# Editing a minibinder against a DUF2946 family protein

A tyrosine on a β-strand, its backbone available for pairing with a partner strand, marked the binding site on this target, a DUF2946 family protein from Oxalobacteraceae. The binder was a 64-residue miniprotein with three helices and one strand. All structures and changes in binding were computed, and none was checked by experiment.

Target sequence: MDQIVLQAMQKWPNVPHCHGWLGLDARGAWRMRDETAQRQNLPGDKIMHIALVGFINRNYKADEQGCWYFQNGPQRVYVDLALTPYIAHTDPLQGYVLQTGEAMGAIEAVMLTEEGRLLLIAA

Starting binder: SIELPTEKEFMELMEEKGKKEVFLVNLDPTKEEIDAVIELLKENGVSEEVRKRVKKALKKRLAQ

Here is the predicted structure of the unmutated complex.
């Protein structure tokens, strides 16, 4: 987590959290869900700003209840997950890379869904 | 080696490990990446039977 984010959390510890505005789709794209998308439960518009995506990825965590959020300074922005909190893709140089840019760890379990998707439990 | 669990076994493992240090990951290859996925599974000790089923399932899904 970025140091400037940690400092903001200490300075403003009681900012109300945000729900519904940020999604992670099944392909690993971050999406901004405006009020219309939230009301209709639509995926939202793909976030194309590389710097913003990087900031989200560096400050992405689970809470104690297993809900995932982006720590936006003092405010937690909770993520609507289409599938799993991490989506891996192949990479010619690194093998497998998560949507966060991190390398995937060792595989401990494998599952196939009815739709033909591959779910992994990785370290 | 790694074999396919039942759905119940996988969900139980996911709940236990997803709350700790283990990441729940959806692997989303392109059609051209299928062989790379199968090799990754082999390197991680996934059985040949499981790898054959995964390859067939990925080919079917990505052909759409």
């Amino acid at each position: 987590m970025d140091q400037i984010v940690l400092q903001a959390m200490q300075k403003w510890p009681n900012v109300p959290h945000c729900h519904g505005w940020l999604g992670l789709d099944a392909r690993g794209a971050w999406r901004m869900r405006d009020e219309t998308a939230q009301r209709q439960n639509l995926p939202g518009d793909k976030i194309m700003h590389i710097a913003l995506v990087g900031f989200i990825n560096r400050n992405y965590k689970a809470d104690e209840q297993g809900c995932w959020y982006f720590q936006n300074g003092p405010q937690r922005v909770y993520v609507d997950l289409a599938l799993t909190p991490y989506i891996a893709h192949t990479d010619p140089l690194q093998g497998y890379v998560l949507q966060t840019g991190e390398a995937m760890g060792a595989i401990e379990a494998v599952m196939l869904t009815e739709e033909g998707r591959l779910l992994l439990i990785a370290a | 080696s790694i074999e396919l669990p039942t759905e119940k076994e996988f969900m139980e493992l996911m709940e236990e490990k997803g709350k700790k240090e283990v990441f729940l990951v959806n692997l989303d290859p392109t059609k051209e990446e299928i062989d790379a996925v199968i090799e990754l599974l082999k390197e991680n000790g996934v059985s040949e039977e499981v790898r054959k089923r995964v390859k067939k399932a990925l080919k079917k899904r990505l052909a759409q």

In the starting model, the binder's strand (residues 23–27) paired with target Tyr86 and Ala88 on one side and Leu118, Leu120 and Ala122 on the other. Its helices covered neighbouring, mostly nonpolar surface. Each round edited the working design, the best so far, and was compared with it. Edits always refer to binder positions.

## Round 1: K17M+L41K

The modelled grip of the K17M+L41K variant on the target loosened sharply. In helix 1, Lys17 had formed a salt bridge with target Glu108 and lain against Ile121, and methionine could not keep the charge pairing. In helix 2, Leu41 had bordered the target's Ile107, Val110, Leu118 and Leu120, probably a poor setting for lysine. No reliable complex emerged to separate these effects, and both edits were dropped.

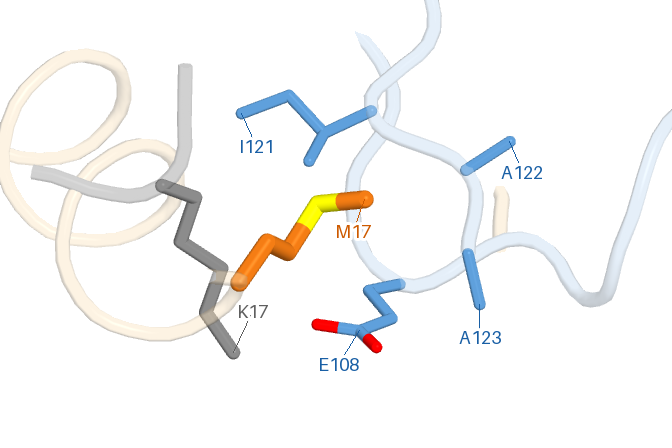
K17M laid onto the earlier pose near target Glu108 and Ile121, with the old side chain gray, the new one orange and target residues blue. Dashes in these pictures mark polar contacts in a single prediction; some don't hold up in repeat predictions, and the text doesn't count them.

## Round 2: N26H+V54I

Predicted affinity following N26H+V54I was essentially unchanged. On the strand, His26 kept the backbone hydrogen bonds of Asn26 while exchanging target Ile87 and Leu119 for Leu83 and Arg117. In helix 3, Ile54 retained target Leu118 but lost Leu112. These exchanges apparently balanced, and the working design stood.

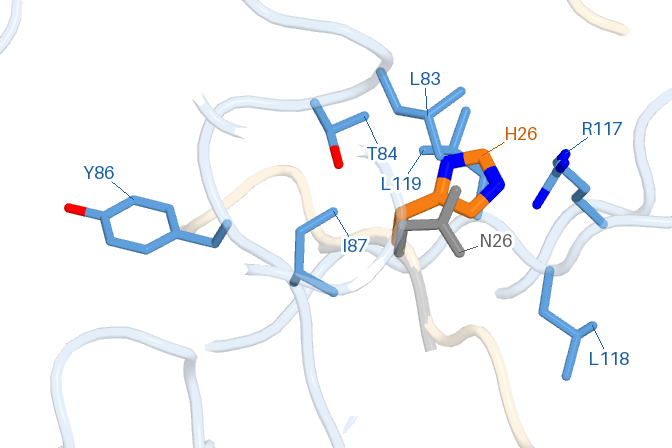
N26H beside target Leu83, Thr84, Ile87 and Arg117.

## Round 3: L13P+L58W

The prediction was that L13P+L58W weakened binding. Binder Leu13 had rested on target Ile121, and proline, lacking a backbone NH, may have disrupted helix 1. Tryptophan added bulk in helix 3, where Leu58 had only grazed target Gly116. The variant could not be placed with confidence and was discarded.

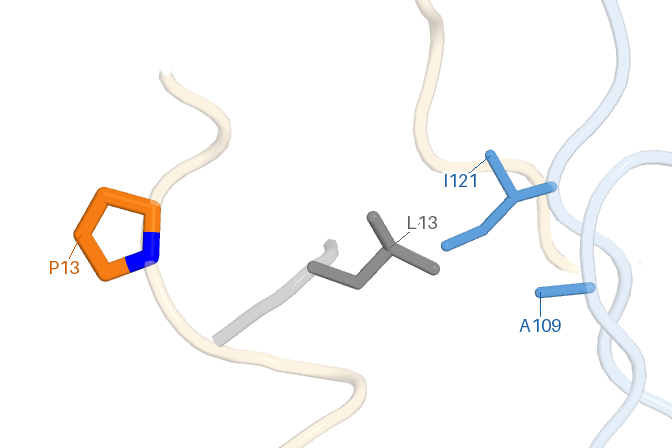
L13P laid onto the earlier pose near target Ala109 and Ile121.

## Round 4: L24Y+N26S

With L24Y+N26S introduced, the computed affinity held steady. Binder Tyr24 met target Ile121 where leucine had met Thr84. Ser26 gave up target Ile87 and Leu119 but reached Leu83 and added a hydrogen bond to Thr84. Both positions kept their backbone pairing, which may explain the tolerance. Neither edit was kept.

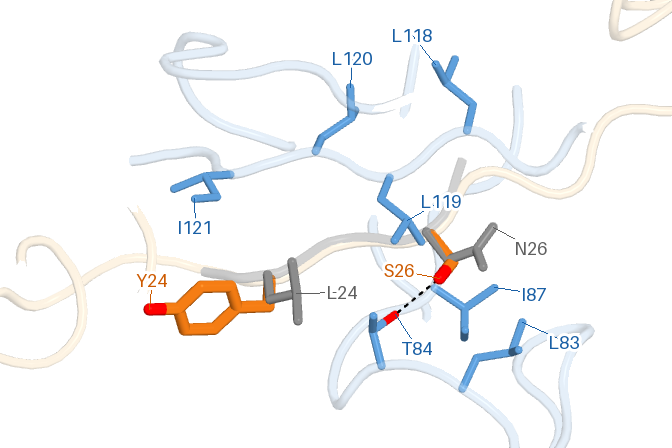
N26S and L24Y among target Leu83, Thr84, Leu119 and Ile121.

## Round 5: L13V+V25S

The predicted grip of the L13V+V25S variant loosened. Binder Val25 had sat among target Tyr86, Ala88, Leu98 and Met104, a nonpolar pocket that serine would fill poorly in that pose. At position 13, valine offered less reach toward target Ile121 and a lower helix propensity. With no dependable model to apportion the loss, both were set aside.

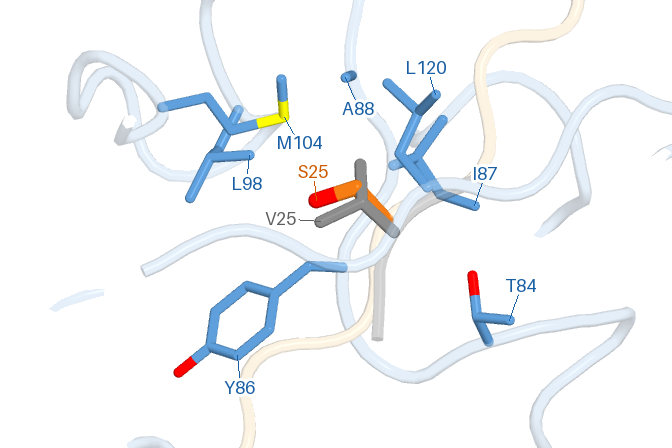
V25S with target Tyr86, Ala88, Leu98 and Met104.

## Round 6: E33M+R61Y

Affinity following E33M+R61Y was predicted to be lower. In helix 2, Glu33 had hydrogen-bonded to target Thr90. In helix 3, Arg61 had bonded to the backbone of target Gly116, despite the like charge of nearby Arg117. Both polar anchors were replaced at once, the pose became uncertain, and the variant was rejected.

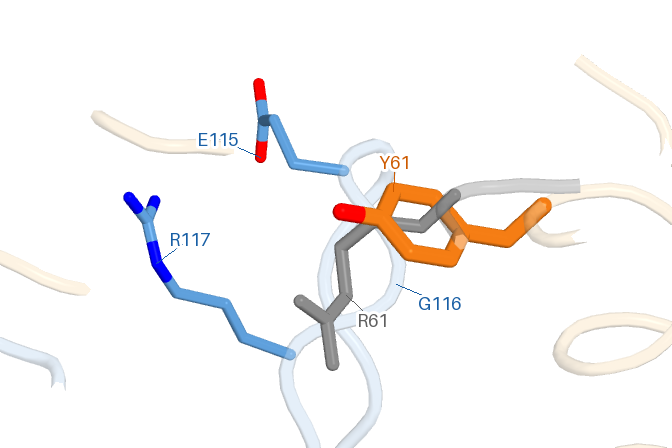
R61Y near target Glu115, Gly116 and Arg117.

## Round 7: V25T+R53E

V25T+R53E was expected to leave binding about the same. Binder Thr25 left the pocket that valine had occupied and only brushed target residues around Thr84 and Leu118. Position 53 stayed at the fringe of target Leu112. Binder Leu24 and Glu33 lost their hydrogen bonds to the target, while Leu40 reached target Thr90 and Arg61 bonded to the Glu115 backbone, perhaps compensating. The edits were not retained.

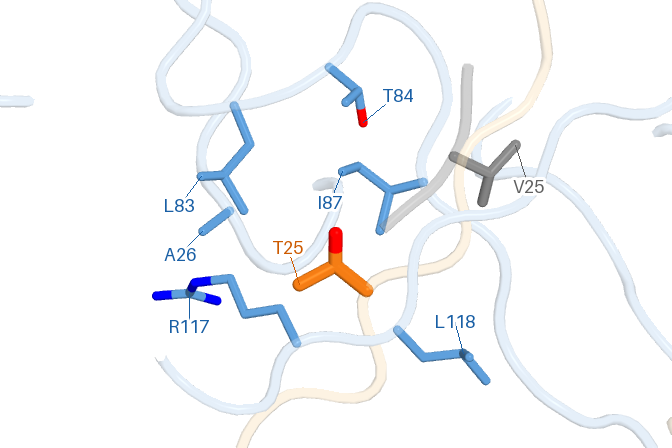
V25T near target Leu83, Thr84 and Leu118, with the old binder laid onto the new pose.

## Round 8: V22R+E33V

With V22R+E33V introduced, the predicted affinity fell. A long, charged side chain replaced binder Val22, which had skirted target Ile121 from the loop before the strand. Val33 could not hydrogen-bond to target Thr90, although that bond had vanished without net cost in round 7. No trustworthy pose was obtained, and the working design remained.

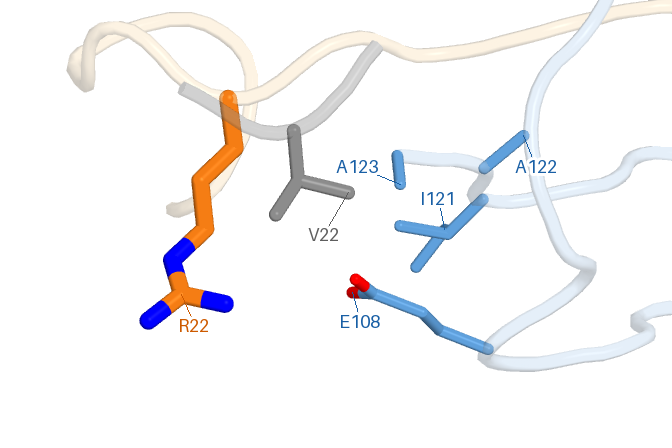
V22R near target Glu108, Ile121 and Ala123.

## Round 9: E33Q+R61A

The computed grip of the E33Q+R61A variant loosened. Glutamine could in principle still bond to target Thr90, whereas alanine had no side chain able to bond to the Gly116 backbone. This hinted at a role for binder Arg61, but the lost charge at position 33 was an alternative cause, and the complex was too uncertain to decide. Both edits were dropped.

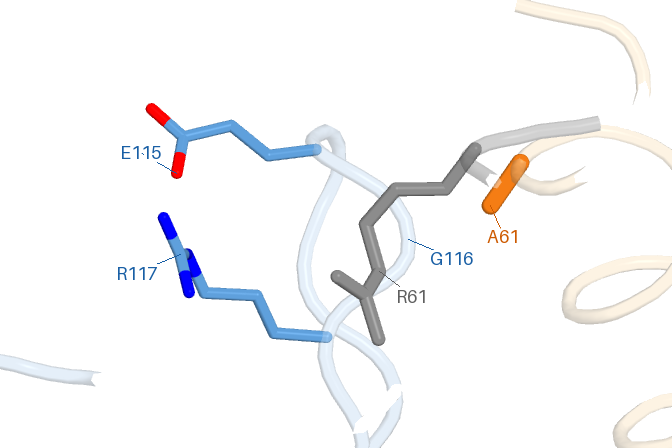
R61A beside target Glu115, Gly116 and Arg117.

## Round 10: L4I+L13I

Modelled affinity following L4I+L13I showed no clear change. In the binder's N-terminal loop, Ile4 touched target Leu112 in place of Val110. Ile13 kept target Ile121 and added Ala109, while binder Lys17 slipped off Ile121. Swapping leucine for its isomer seemed merely to redistribute nonpolar contact, and neither edit was adopted.

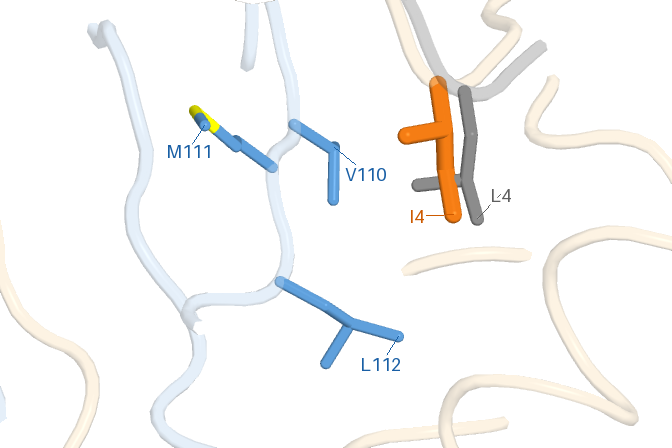
L4I with target Val110, Met111 and Leu112.

## Round 11: L27V+V54I

The prediction was that L27V+V54I strengthened binding greatly. At the end of the binder's strand, Val27 gave up target Ala88 but kept Tyr96, Leu118, Leu120 and the backbone pairing with Leu118. Ile54 again held target Leu118 without Leu112, and binder Phe23 gained target Trp68.

Valine's strand preference and smaller size may have seated the strand better. V54I had brought no gain alongside N26H, which pointed toward L27V without isolating it. The variant became the working design.

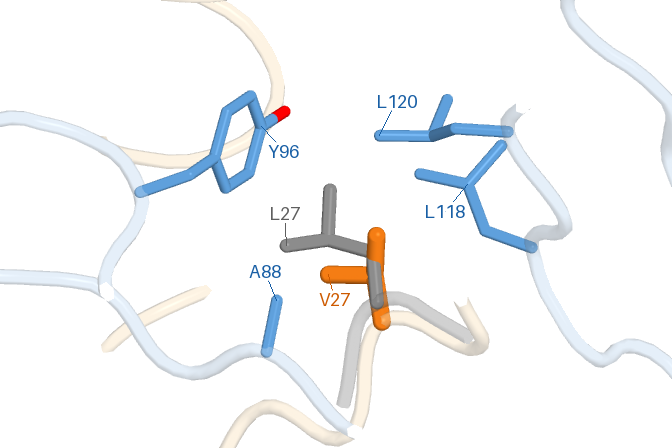
L27V among target Ala88, Tyr96, Leu118 and Leu120.

## Round 12: F23Q+V25A

With F23Q+V25A introduced, the predicted affinity rose. The pose shifted, sliding the strand by about three residues. Binder Phe23 had lain against target Trp68, Tyr86 and Ala123, whereas Gln23 took over the backbone pairing with Tyr86 and Ala88 from Asn26. Ala25 moved to target Arg27 and His89, and binder Val22 inherited the Leu98 and Met104 pocket.

The gain may therefore have reflected the new register more than either side chain. Both edits were carried forward.

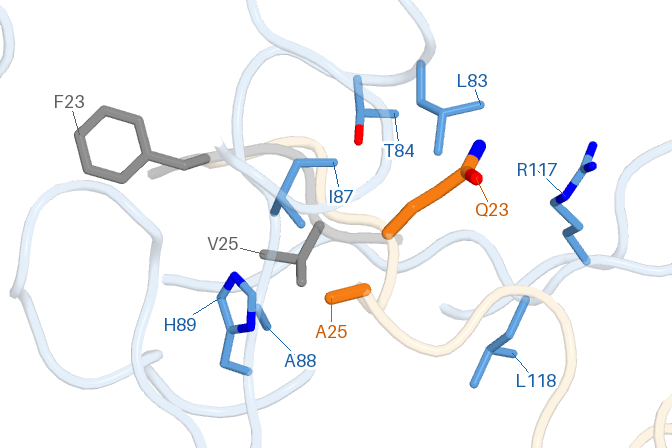
F23Q and V25A near target Thr84, Ala88 and His89, with the old binder laid onto the new pose.

## Round 13: L4I+N26S

The modelled grip of the L4I+N26S variant neither tightened nor loosened. Binder Ile4 made only glancing contact with target Val110, which leucine had pressed against. In the shifted register, neither asparagine nor serine at position 26 engaged the target consistently, so little seemed at stake there. The working design was unchanged.

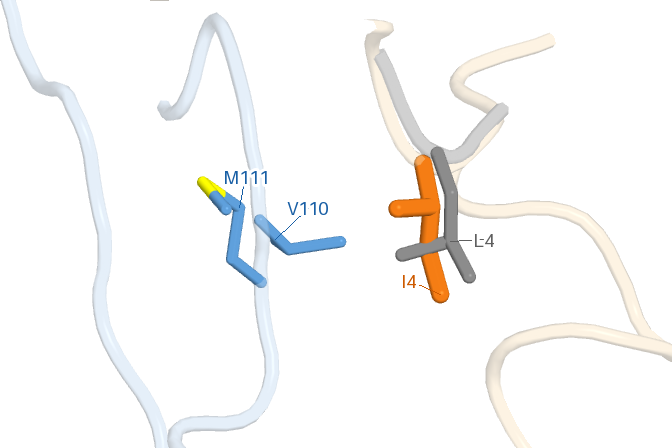
L4I next to target Val110 and Met111.

## Round 14: L4Q+V22D

Predicted affinity following L4Q+V22D was much lower. Binder Val22 had been filling the pocket of target Tyr86, Ala88, Leu98 and Met104, where burying an aspartate would probably be costly. Glutamine also put a polar group where Leu4 had covered target Val110. No credible complex formed, and both edits were discarded.

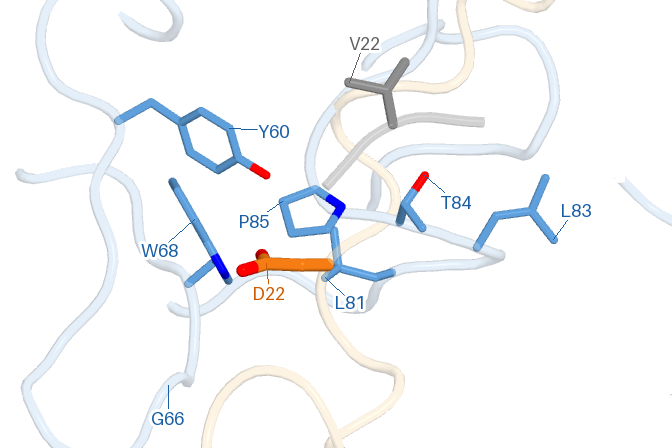
V22D laid onto the earlier pose, with target Trp68, Leu83, Thr84 and Pro85.

## Round 15: K19R+V46I

K19R+V46I was computed to leave binding roughly unchanged. The pose shifted, and binder Arg19, in a loop, lost lysine's contacts with target Glu108 and Ile121, ending up loosely beside Trp68. Binder Lys17 resumed the salt bridge to Glu108, possibly offsetting this. Ile46, in another loop, met target Val110 as valine had. Neither edit was kept.

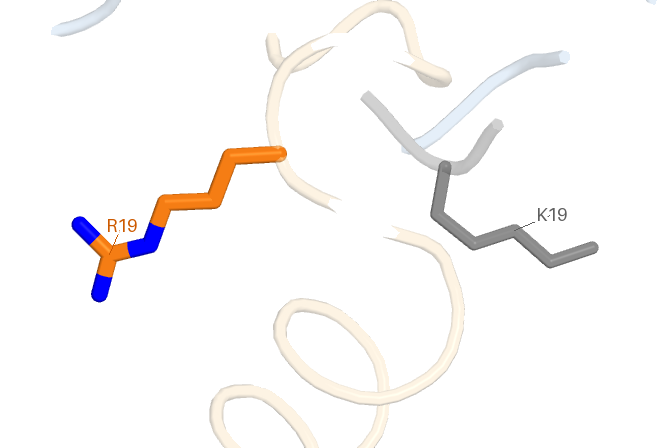
K19R with the old binder laid onto the new pose and no target residue close enough to be drawn.

## Round 16: A25V+L41F

With A25V+L41F introduced, the modelled affinity fell steeply. The strand slid back, taking binder position 25 from target Arg27 and His89 to the Leu98 and Met104 pocket, and Lys19 lost its salt bridge to target Glu108. Binder Phe41 touched target Tyr96, Ile107, Leu118 and Leu120, where leucine had touched Leu118.

These broader contacts did not explain the loss. Valine at position 25 had served in earlier working designs, so crowding by phenylalanine was a plausible but untested cause. The variant was rejected.

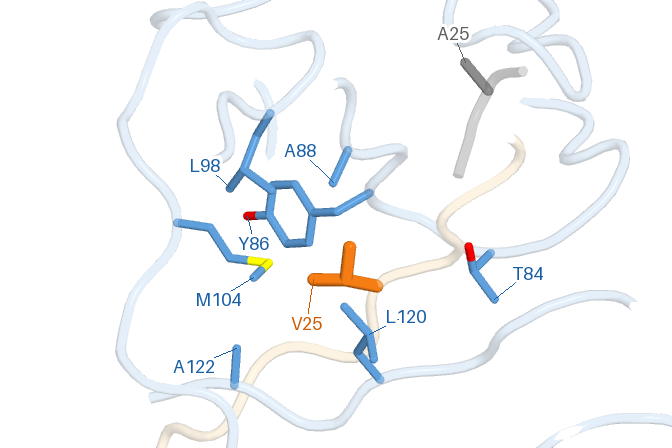
A25V among target Ala88, Leu98, Met104 and Leu120, with the old binder laid onto the new pose.

## Round 17: P5Q+N26H

The predicted grip of the P5Q+N26H variant tightened. Binder Pro5 had been marginal to target Val110 and Met111. Gln5, which has the backbone NH that proline lacks, paired with the Val110 backbone and lay against Ala109.

The strand also returned to its original register. Where Asn26 had been disengaged, binder His26 paired with target Tyr86 and Ala88, bonded to the backbone of target Ala26, and contacted Leu83, Thr84, Arg117 and Leu119. N26H had brought no gain in round 2, so the benefit may have depended on Gln5 or the intervening edits. This variant became the working design.

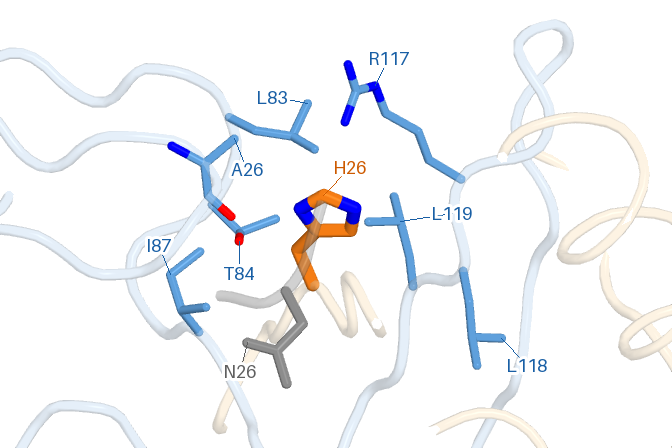
N26H near target Ala26, Leu83, Thr84 and Arg117, with the old binder laid onto the new pose.

## Round 18: F10Y+L24F

Computed affinity following F10Y+L24F was lower. In helix 1, Phe10 had spanned target Ala109, Val110, Met111, Leu119, Leu120 and Ile121, but Tyr10 retained only Met111 and Ile121. Binder Phe24 kept leucine's contacts and added target Leu119 and Ile121. The hydroxyl may have suited this nonpolar patch poorly, or the two rings may have competed for it. Both edits were dropped.

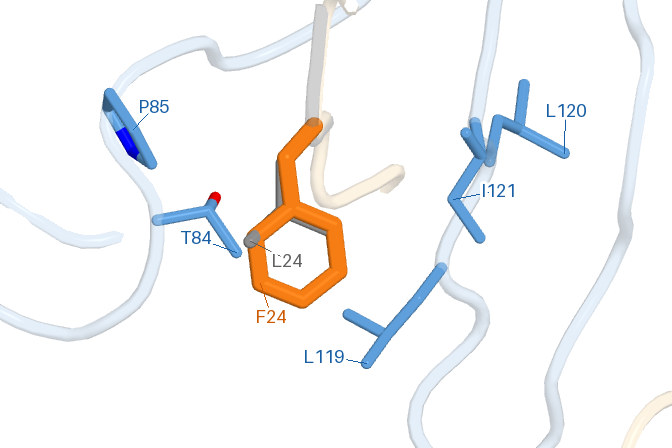
L24F with target Thr84, Pro85, Leu119 and Ile121.

## Round 19: L13I+K19I

L13I+K19I was expected to make no real difference to binding. Binder Ile13 still rested on target Ile121, and Ile19 on Gly66. Lys19 had no salt bridge in this pose, which probably made its charge dispensable. The edits were not adopted.

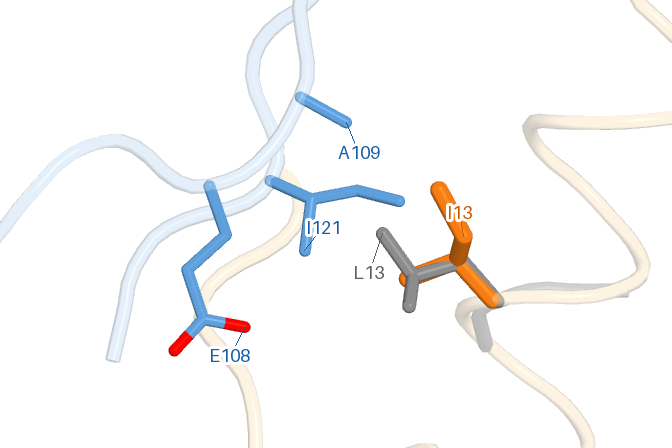
L13I near target Glu108, Ala109 and Ile121.

## The final design and what the target favored

The best design was that of round 17, carrying P5Q+F23Q+V25A+N26H+L27V+V54I. Its interface was modelled with confidence, and it was predicted to bind far better than the start.

Final binder: SIELQTEKEFMELMEEKGKKEVQLAHVDPTKEEIDAVIELLKENGVSEEVRKRIKKALKKRLAQ

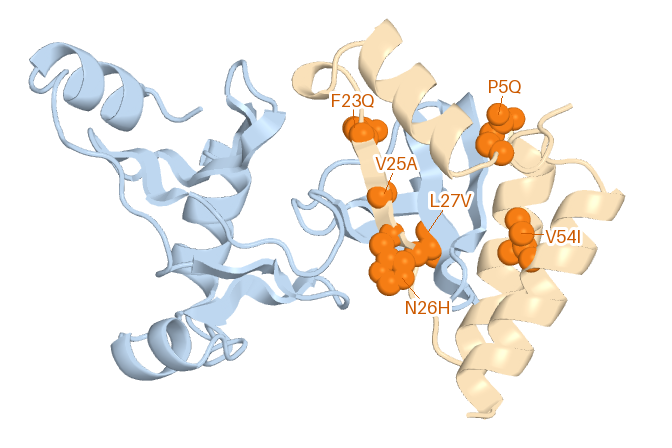
The whole final complex, with the target pale blue, the binder pale orange and side chains that differ from the start as orange spheres.

The predictions favored an interface built on backbone pairing, with binder residues 23–27 running between the target's Tyr86–Ala88 and Leu118–Ala122 segments. The preferred strand had valine at 27 against target Tyr96, Leu118 and Leu120, histidine at 26 beside Thr84, a small alanine at 25, and glutamine at 23 reaching the Gly105 backbone. A free backbone NH at binder position 5 allowed further pairing with target Val110. Because the register could slide, these preferences depended on the pose.

Around the strand, the predictions favored nonpolar side chains: phenylalanine at binder position 10 over target Met111 and Leu119, leucine or isoleucine at 4 and 13, leucine at 41, and isoleucine at 54 against Leu118. At the rim, binder Lys17 and Lys20 met target Glu108 and Glu64, and Arg61 bonded to the Glu115 backbone.

The predictions disfavored variants with a charge at binder position 22, lysine or phenylalanine at 41, proline or valine at 13, tyrosine at 10, or replacements for Glu33 and Arg61. Every such edit came paired with another, so these remained cautions rather than isolated effects.